# Changing a minibinder for a Rieske domain-containing protein

The target is a Rieske domain-containing protein from Mucilaginibacter.

Target sequence: MIASAGVAIGSLASCSTLPVYQTAISNQTVTVPASLFEKSNLQIIQPKNLYYNIALKKENDGSYTALLLRCTHADNQLITTGNGYKCTLHGSAFNQEGQVTIGPAEKPLHKYPTEINNGQIIIHLS

Starting binder: GEELYRKLPEKVREKFFNFFYRDKQDKYAGEMDGEEFYEFYKENAEEFYRENRDEFYEWLKERQ

Co-folded model of the target and the binder:
């Protein structure tokens, strides 16, 4: 196969940054198509009108876990790591389930309720 | 110049890193993970701020 149009398919992203899905908040929810999880069990959701990213993880039982990527110590935006999430302000670290692994944070990441409706994942922010 | 970045409040410096991490990663990060990118950023932050401050303040207005 020859990719002459500069299309970088598949191999470009191996072991690199996670895909980011840009969207917006509407009626205090974020809606994400379930089709994003055909090739990955983790998506980083970037709502335009929310300062923080949301990690959306597909669980083995088909349910979804939505974690607010806000450090529980000082409200900083978390960055992704290979094993979870890290705060660049004071060095707190969280595993993929949102549990603290390195302080000074002491509380797990906030989780949002999710539901699945007609091929869409709905994250309830309130 | 370079003193402008150091004079920013810590919260503003951290927001600039968040902007840079989210919007400029493609230009500068290459294949770095978030931790590697953060270390790279720290070595060059004053230059990055000087080069990108106008975009950063527009980014802030759009997200606030």
């Amino acid at each position: 196969m020859i990719a002459s149009a500069g299309v970088a398919i598949g191999s470009l992203a191996s072991c690199s940054t996670l895909p980011v899905y840009q969207t917006a908040i509407s009626n205090q929810t974020v809606t994400v198509p379930a089709s994003l999880f055909e090739k990955s069990n983790l998506q980083i959701i970037q709502p335009k009108n929310l300062y923080y990213n949301i990690a959306l993880k597909k669980e083995n039982d088909g349910s979804y876990t939505a974690l607010l990527l806000r450090c529980t110590h000082a409200d900083n935006q978390l960055i992704t790591t290979g094993n979870g999430y890290k705060c660049t302000l004071h060095g707190s670290a969280f595993n993929q389930e949102g549990q603290v692994t390195i302080g000074p944070a002491e509380k797990p990441l906030h989780k949002y309720p999710t539901e699945i409706n007609n091929g869409q994942i709905i994250i309830h922010l309130s | 110049g370079e003193e402008l970045y150091r004079k920013l409040p810590e919260k503003v410096r951290e927001k600039f890193f968040n902007f840079f991490y989210r919007d400029k990663q493609d230009k500068y990060a290459g294949e770095m993970d978030g931790e590697e990118f953060y270390e790279f950023y720290k070595e060059n932050a004053e230059e990055f701020y000087r080069e990108n401050r106008d975009e950063f303040y527009e980014w802030l207005k759009e997200r606030q």

All structures and outcomes here come from computation, not from experiment.

## The helices facing target Tyr51, Ile79 and Lys86

Binder Glu35 rests on target Thr81 and forms a salt bridge with Lys86, while binder Tyr38 hydrogen-bonds to the backbone of target Thr88. Do E35Q and Y38R improve, impair or maintain binding?

They likely impair it, and the starting design stays. No reliable bound structure emerges, but removing an acid and adding a positive charge near target Lys86 may be unfavorable.

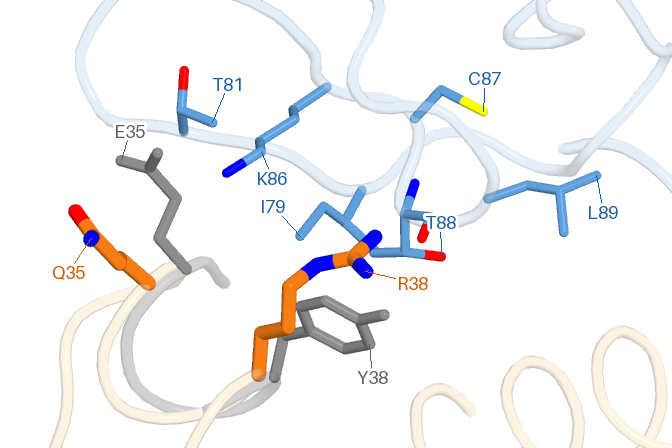
E35Q and Y38R on the earlier pose, with old side chains gray, new ones orange, and target residues, including Lys86 and Thr88, blue. In every panel, a dashed line is a polar contact in that particular model; the discussion ignores those that don't recur across predictions.

Binder Asn18 and Arg22 hydrogen-bond to target Tyr51, binder Tyr21 contacts target Ile79 and Thr80, and binder Arg63 grazes target Lys48 and Leu50. Is a variant with N18Q, Y21R, R22I and R63Y likely to gain or lose affinity?

It is predicted to lose affinity and is dropped. Its placement is uncertain, though replacing several hydrogen-bonding residues at once is a plausible cause.

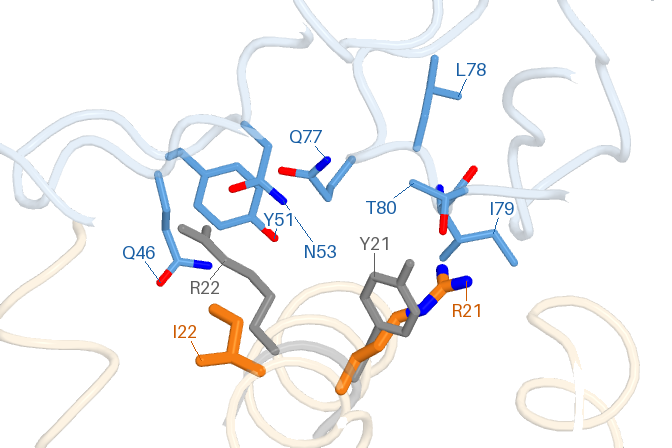
Y21R and R22I on the earlier pose, near target Tyr51, Ile79 and Thr80.

K15M, F17L, N18D and E35L replace binder residues touching, respectively, target Tyr51, Ile79 and Thr88, Tyr51 and Gln77, and Thr81 and Lys86. Is binding gained or reduced?

Reduced, in the prediction, so the starting design remains. Without a dependable structure, the loss cannot be traced to any one contact.

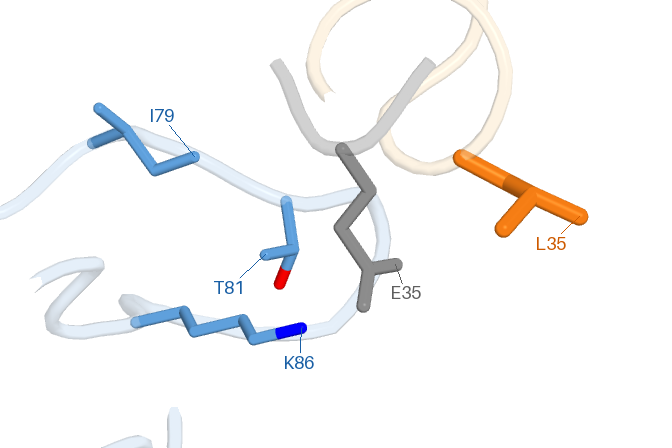
E35L on the earlier pose, beside target Ile79, Thr81 and Lys86.

Binder Glu10 lies against target Leu89, and binder Glu35 pairs with target Lys86. Does a variant with E10Y and E35L bind less well than the best design so far?

No, it is predicted to bind about as well, and it is not adopted. Binder Tyr10 still meets target Leu89, and binder Leu35 touches target Ile79, Thr81 and Lys86. Added nonpolar contact may offset the loss of both the salt bridge and binder Tyr38's hydrogen bond.

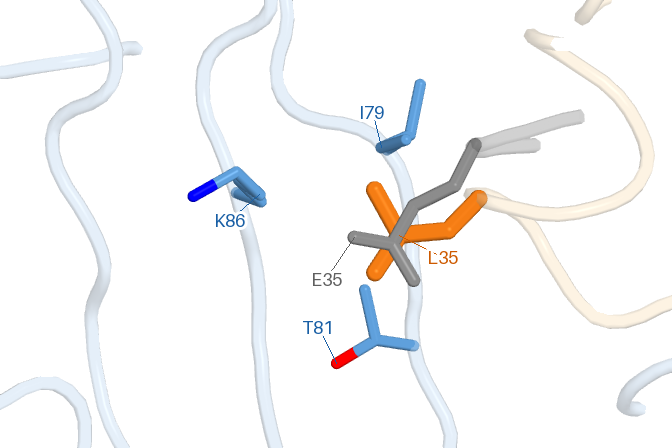
E35L with target Ile79, Thr81 and Lys86.

## The target loops around Tyr51 and Gln77

Binder Glu10 touches target Leu89, binder Arg22 meets target Gln46 and Tyr51, binder Tyr38 meets target Thr88, and binder Arg63 skims target Lys48 and Leu50. Do E10W, R22Y, Y38H and R63W enhance affinity over the best design so far?

No, predicted affinity is diminished, and none is kept. The binder has no settled position, so disrupted hydrogen bonds from its positions 22 and 38 are only a possible explanation.

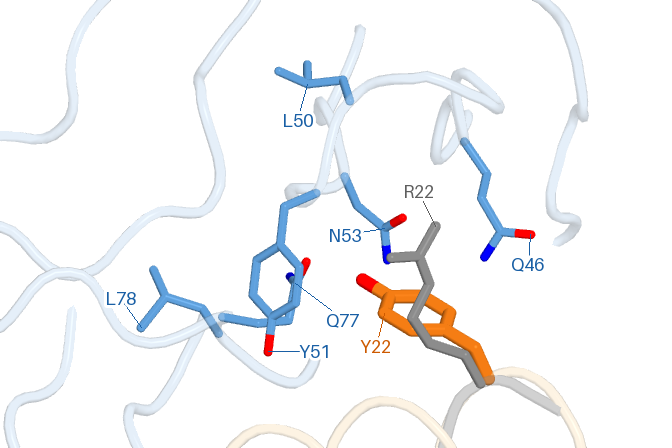
R22Y on the earlier pose, near target Gln46, Leu50 and Tyr51.

Binder Phe48 makes no lasting target contact, and binder Arg63 scarcely reaches target Lys48 and Leu50. Do F48L and R63W improve, impair or maintain binding?

They are predicted to improve it greatly, and this becomes the best design so far. Binder Trp63 lies against target Asn49, Leu50 and Tyr51, while binder Asn18 gains hydrogen bonds to target Gln77 and the Tyr51 backbone. The broad indole ring probably covers this loop better than a flexible arginine. Binder Leu48 has no lasting target contact but could contribute through the fold.

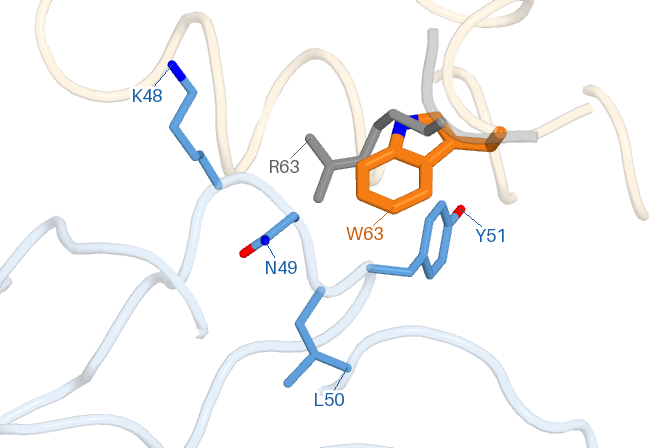
R63W beside target Asn49, Leu50 and Tyr51, with the old binder laid onto the new pose.

Binder Glu14 now hydrogen-bonds to target Tyr51 and the Gln77 backbone. Binder Met32 and Asp33 brush target Ser16 and Thr17, and binder Tyr38 rests on target Thr88. Is affinity likely to be gained or lost with E14M, M32D, D33K and Y38G?

A large loss is predicted, and the variant is discarded. No trustworthy complex results, but methionine probably cannot replace glutamate's hydrogen bonds, and glycine may loosen the second helix.

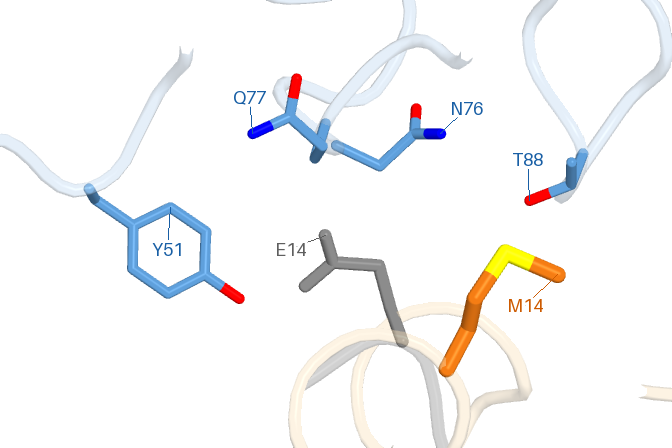
E14M on the earlier pose, near target Tyr51, Asn76 and Gln77.

Binder Glu14 and Asn18 both hydrogen-bond to target Tyr51 and Gln77. Is binding gained or reduced with E14L and N18F?

Sharply reduced, by prediction, so neither is kept. The bound arrangement is unresolved, but neither new side chain can hydrogen-bond, which could leave polar target groups without partners.

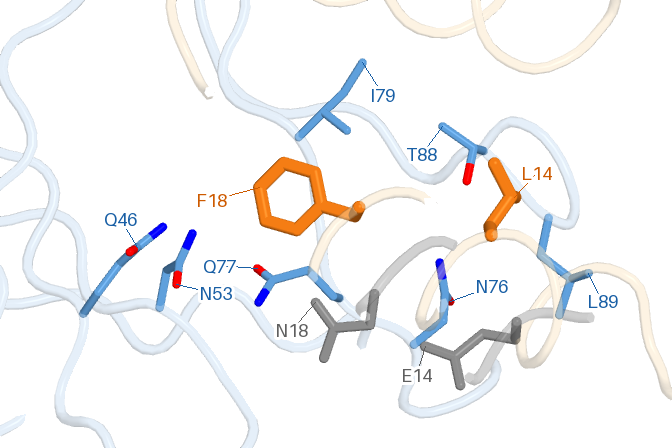
E14L and N18F on the earlier pose, near target Asn76, Gln77 and Ile79.

Binder Gln25 and Asp26 have no regular target partner, binder Gly30 grazes target Thr17, and binder Trp63 covers target Asn49 through Tyr51. Does a variant with Q25P, D26N, G30I and W63R bind less well than the best design so far?

Yes, far less well in the model, and it is set aside with no clear binding position. Losing the tryptophan may be responsible, but so may a proline distorting the first helix.

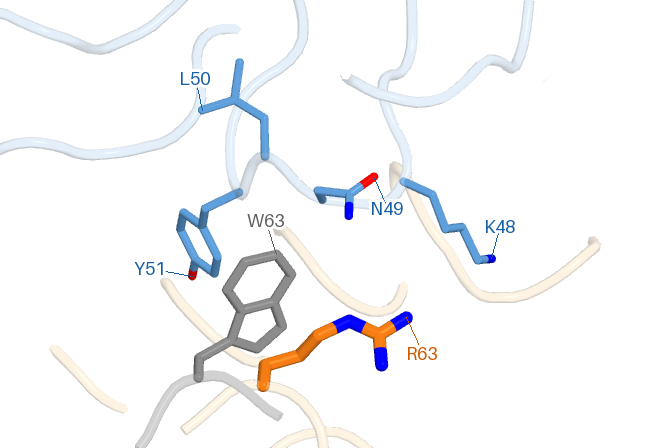
W63R with target Lys48, Asn49, Leu50 and Tyr51.

Binder Asn18 bridges target Tyr51 and Gln77, and the backbone of binder Glu31 hydrogen-bonds to target Ser16. Do N18I and E31D enhance affinity?

No, computed affinity is greatly diminished, and both are dropped. The structure is unreliable, but losing the amide is the likelier cause, since aspartate retains the backbone groups used at binder position 31.

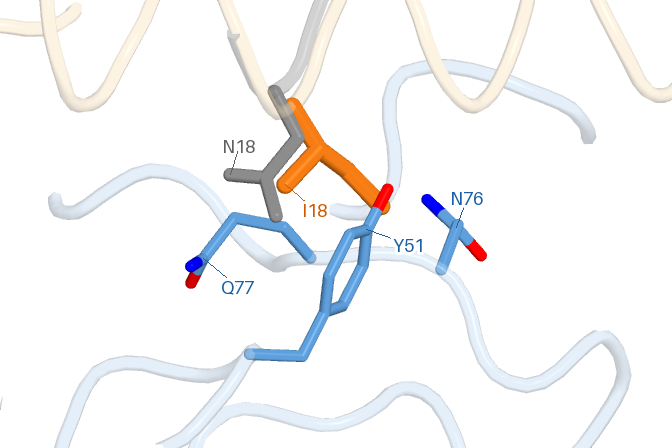
N18I on the earlier pose, beside target Tyr51, Asn76 and Gln77.

Binder Glu14 links target Tyr51 and Gln77, binder Asp33 skims target Ser16 and Thr17, and binder Asp26 and Ala29 lack consistent target contacts. Do E14K, D26E, A29P and D33Q improve, impair or maintain binding?

They likely impair it and are not carried forward. Binder Lys14 still touches target Asn76 but hydrogen-bonds to the Ala74 backbone instead, and the other new residues make little or no contact. Lysine's charged tip cannot accept hydrogen bonds as glutamate does, which may contribute.

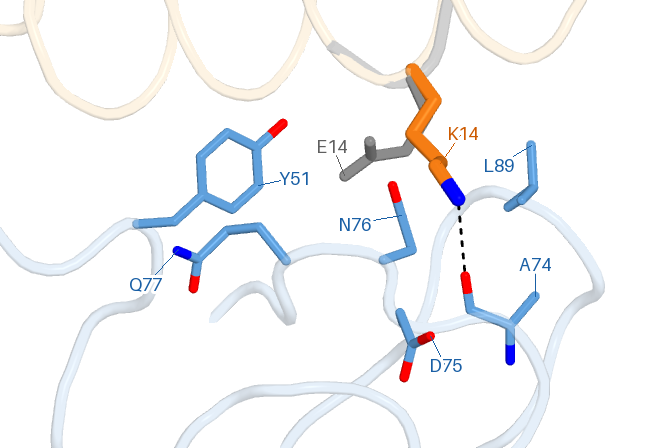
E14K with target Tyr51, Ala74, Asn76 and Gln77.

## The surface around target Gln77, Ile79 and Thr88

Binder Phe17 sits on target Ile79 and Thr88, while binder Tyr21 covers target Gln77 and Ile79 and hydrogen-bonds to the Thr80 backbone. Is a variant with F17A and Y21H likely to gain or lose affinity?

It is expected to lose a great deal and is rejected. Its placement is doubtful, but smaller side chains probably leave the nonpolar target Ile79 poorly covered.

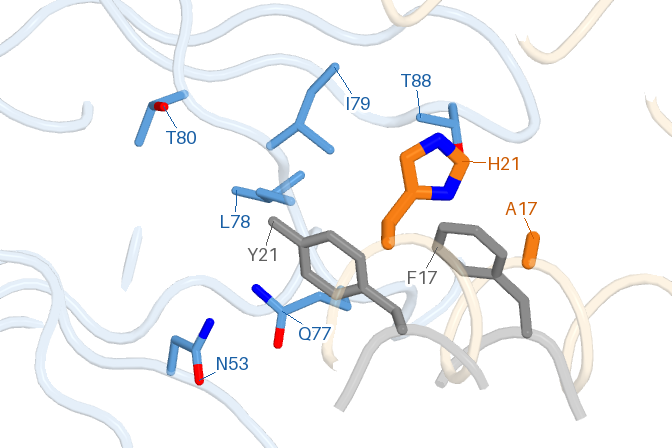
F17A and Y21H with target Gln77, Ile79, Thr80 and Thr88.

Binder Phe17 and Tyr38 both touch target Thr88, with the former also on target Ile79. Binder Gly30 grazes target Thr17, and binder Glu47 has no stable target contact. Is binding gained or reduced with F17M, G30P, Y38I and E47I?

Gained, by a large predicted margin, and all four enter the best design so far. Binder Met17 meets target Gln77 and Ile79, and binder Ile38 meets target Ile79, Lys86 and Thr88. Binder Phe37 now reaches target Ile79 too, while binder Pro30 and Ile47 add no contacts. Enclosing target Ile79 in nonpolar side chains seems to outweigh the tyrosine's lost hydrogen bond.

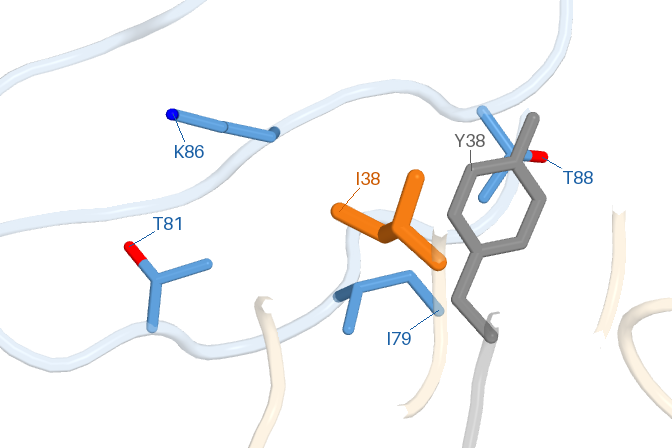
Y38I with target Ile79, Thr81, Lys86 and Thr88.

Binder Met17 and Ile38 both lie against target Ile79. Does a variant with M17F and I38Y bind less well than the best design so far?

Yes, predicted binding is far weaker, so the reversal is dropped. The hydrogen bond to target Thr88 returns, but binder positions 37 and 38 lose target Ile79. Because binder Pro30 and Ile47 remain, this round shows that the Met17 and Ile38 pair matters, without separating the two.

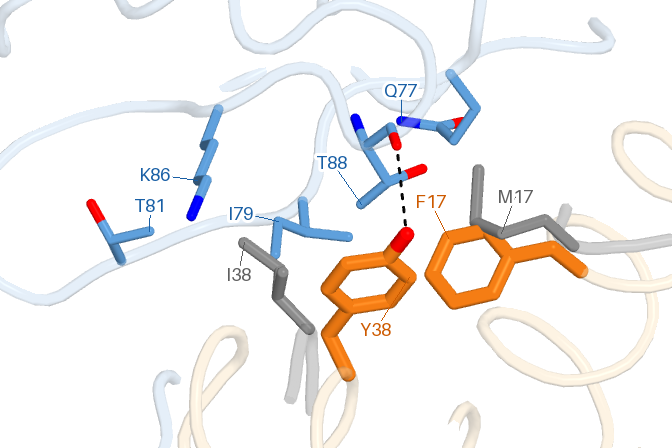
M17F and I38Y with target Gln77, Ile79, Lys86 and Thr88.

Binder Asn18 hydrogen-bonds to target Gln77 and the Tyr51 backbone, while binder Asp23 has no persistent target partner. Do N18A and D23W enhance affinity?

No, modelled affinity is much diminished, and neither is retained. Binder Ala18 touches the same target residues without hydrogen-bonding, and binder Trp23 only brushes target Gln22. As with the other replacements of binder Asn18, the result suggests that a short, neutral amide suits this site.

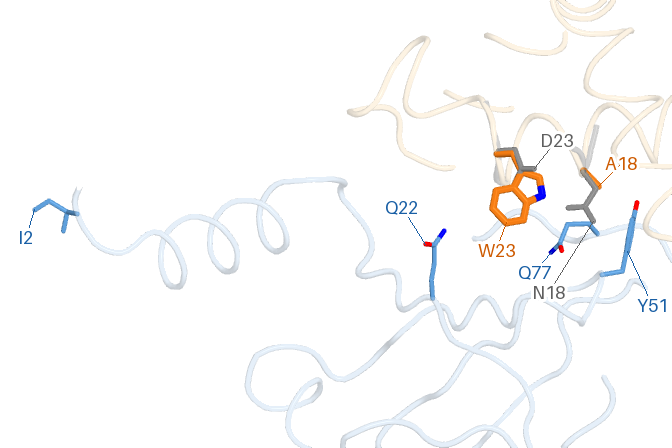
N18A and D23W with target Gln22, Tyr51 and Gln77.

Binder Glu14 contacts target Tyr51, Asn76 and Gln77, and binder Ile38 nestles against target Ile79, Lys86 and Thr88. Do E14L and I38Q improve, impair or maintain binding?

They are predicted to impair it severely and are discarded. No convincing complex forms, perhaps because a nonpolar residue enters a hydrogen-bonding site while a polar one enters a nonpolar cluster.

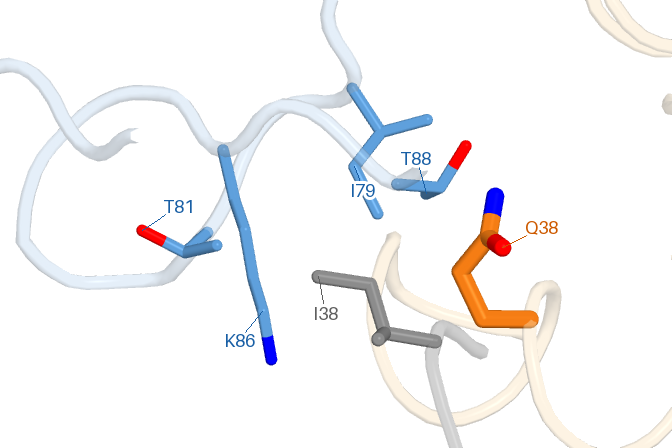
I38Q with target Ile79, Thr81, Lys86 and Thr88.

Binder Met17 covers target Gln77 and Ile79, and binder Arg22 hydrogen-bonds to the backbones of target Pro47, Leu50 and Tyr51. Binder Pro30 skims target Thr17, and binder Glu35 pairs with target Lys86. Is affinity likely to be gained or lost with M17N, R22P, P30A and E35K?

A large loss is expected, and the variant is not kept. Its position is uncertain, but proline removes arginine's hydrogen-bond donors, asparagine offers less nonpolar surface, and lysine may repel target Lys86.

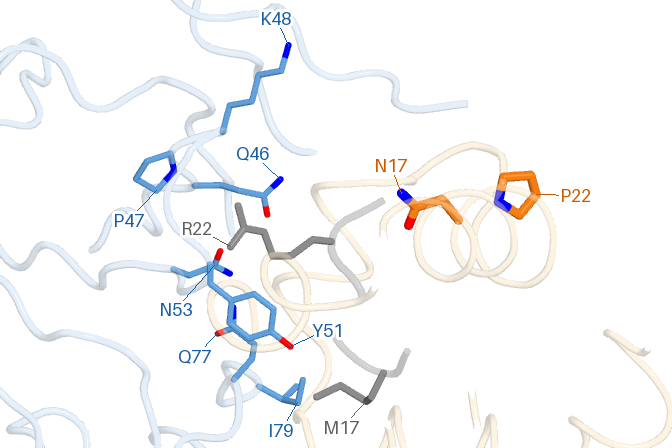
M17N and R22P on the earlier pose, near target Pro47, Tyr51, Gln77 and Ile79.

## The whole interface

The best design overall carries F17M, G30P, Y38I, E47I, F48L and R63W. It has a confidently modelled interface and is predicted to bind far better than the start.

Final binder: GEELYRKLPEKVREKFMNFFYRDKQDKYAPEMDGEEFIEFYKENAEILYRENRDEFYEWLKEWQ

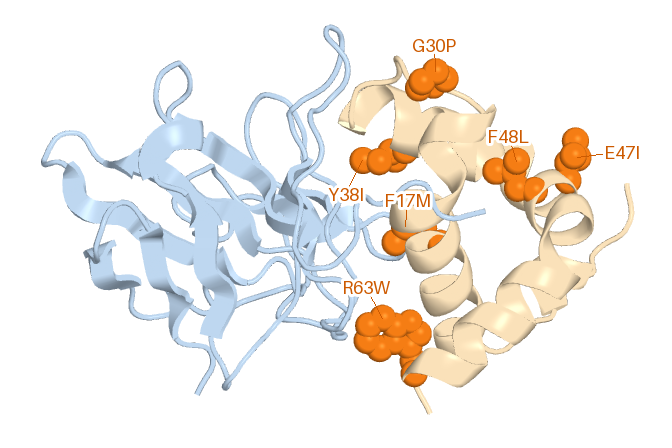
The final complex, with the target pale blue, the binder pale orange, and side chains that differ from the start as orange spheres.

The predictions favor a polar center flanked by nonpolar contacts. At the center, binder Glu14 and Asn18 offer an acid and a short amide to target Tyr51 and Gln77, while binder Arg22 donates hydrogen bonds to the nearby target backbone. On one side, binder Met17, Tyr21, Phe37 and Ile38 surround target Ile79, with methionine and isoleucine preferred as a pair over the original aromatics. On the other, the large rings of binder Trp59 and Trp63 cover the target's Tyr51 loop. Binder positions 10 and 35 look more tolerant, accepting tyrosine and leucine together.

Since changes always come in groups, single-position preferences remain inferences. The predictions argue against replacing binder Glu14, Asn18 or Arg22, putting small or polar side chains in place of those around target Ile79, and introducing proline or glycine within the helices.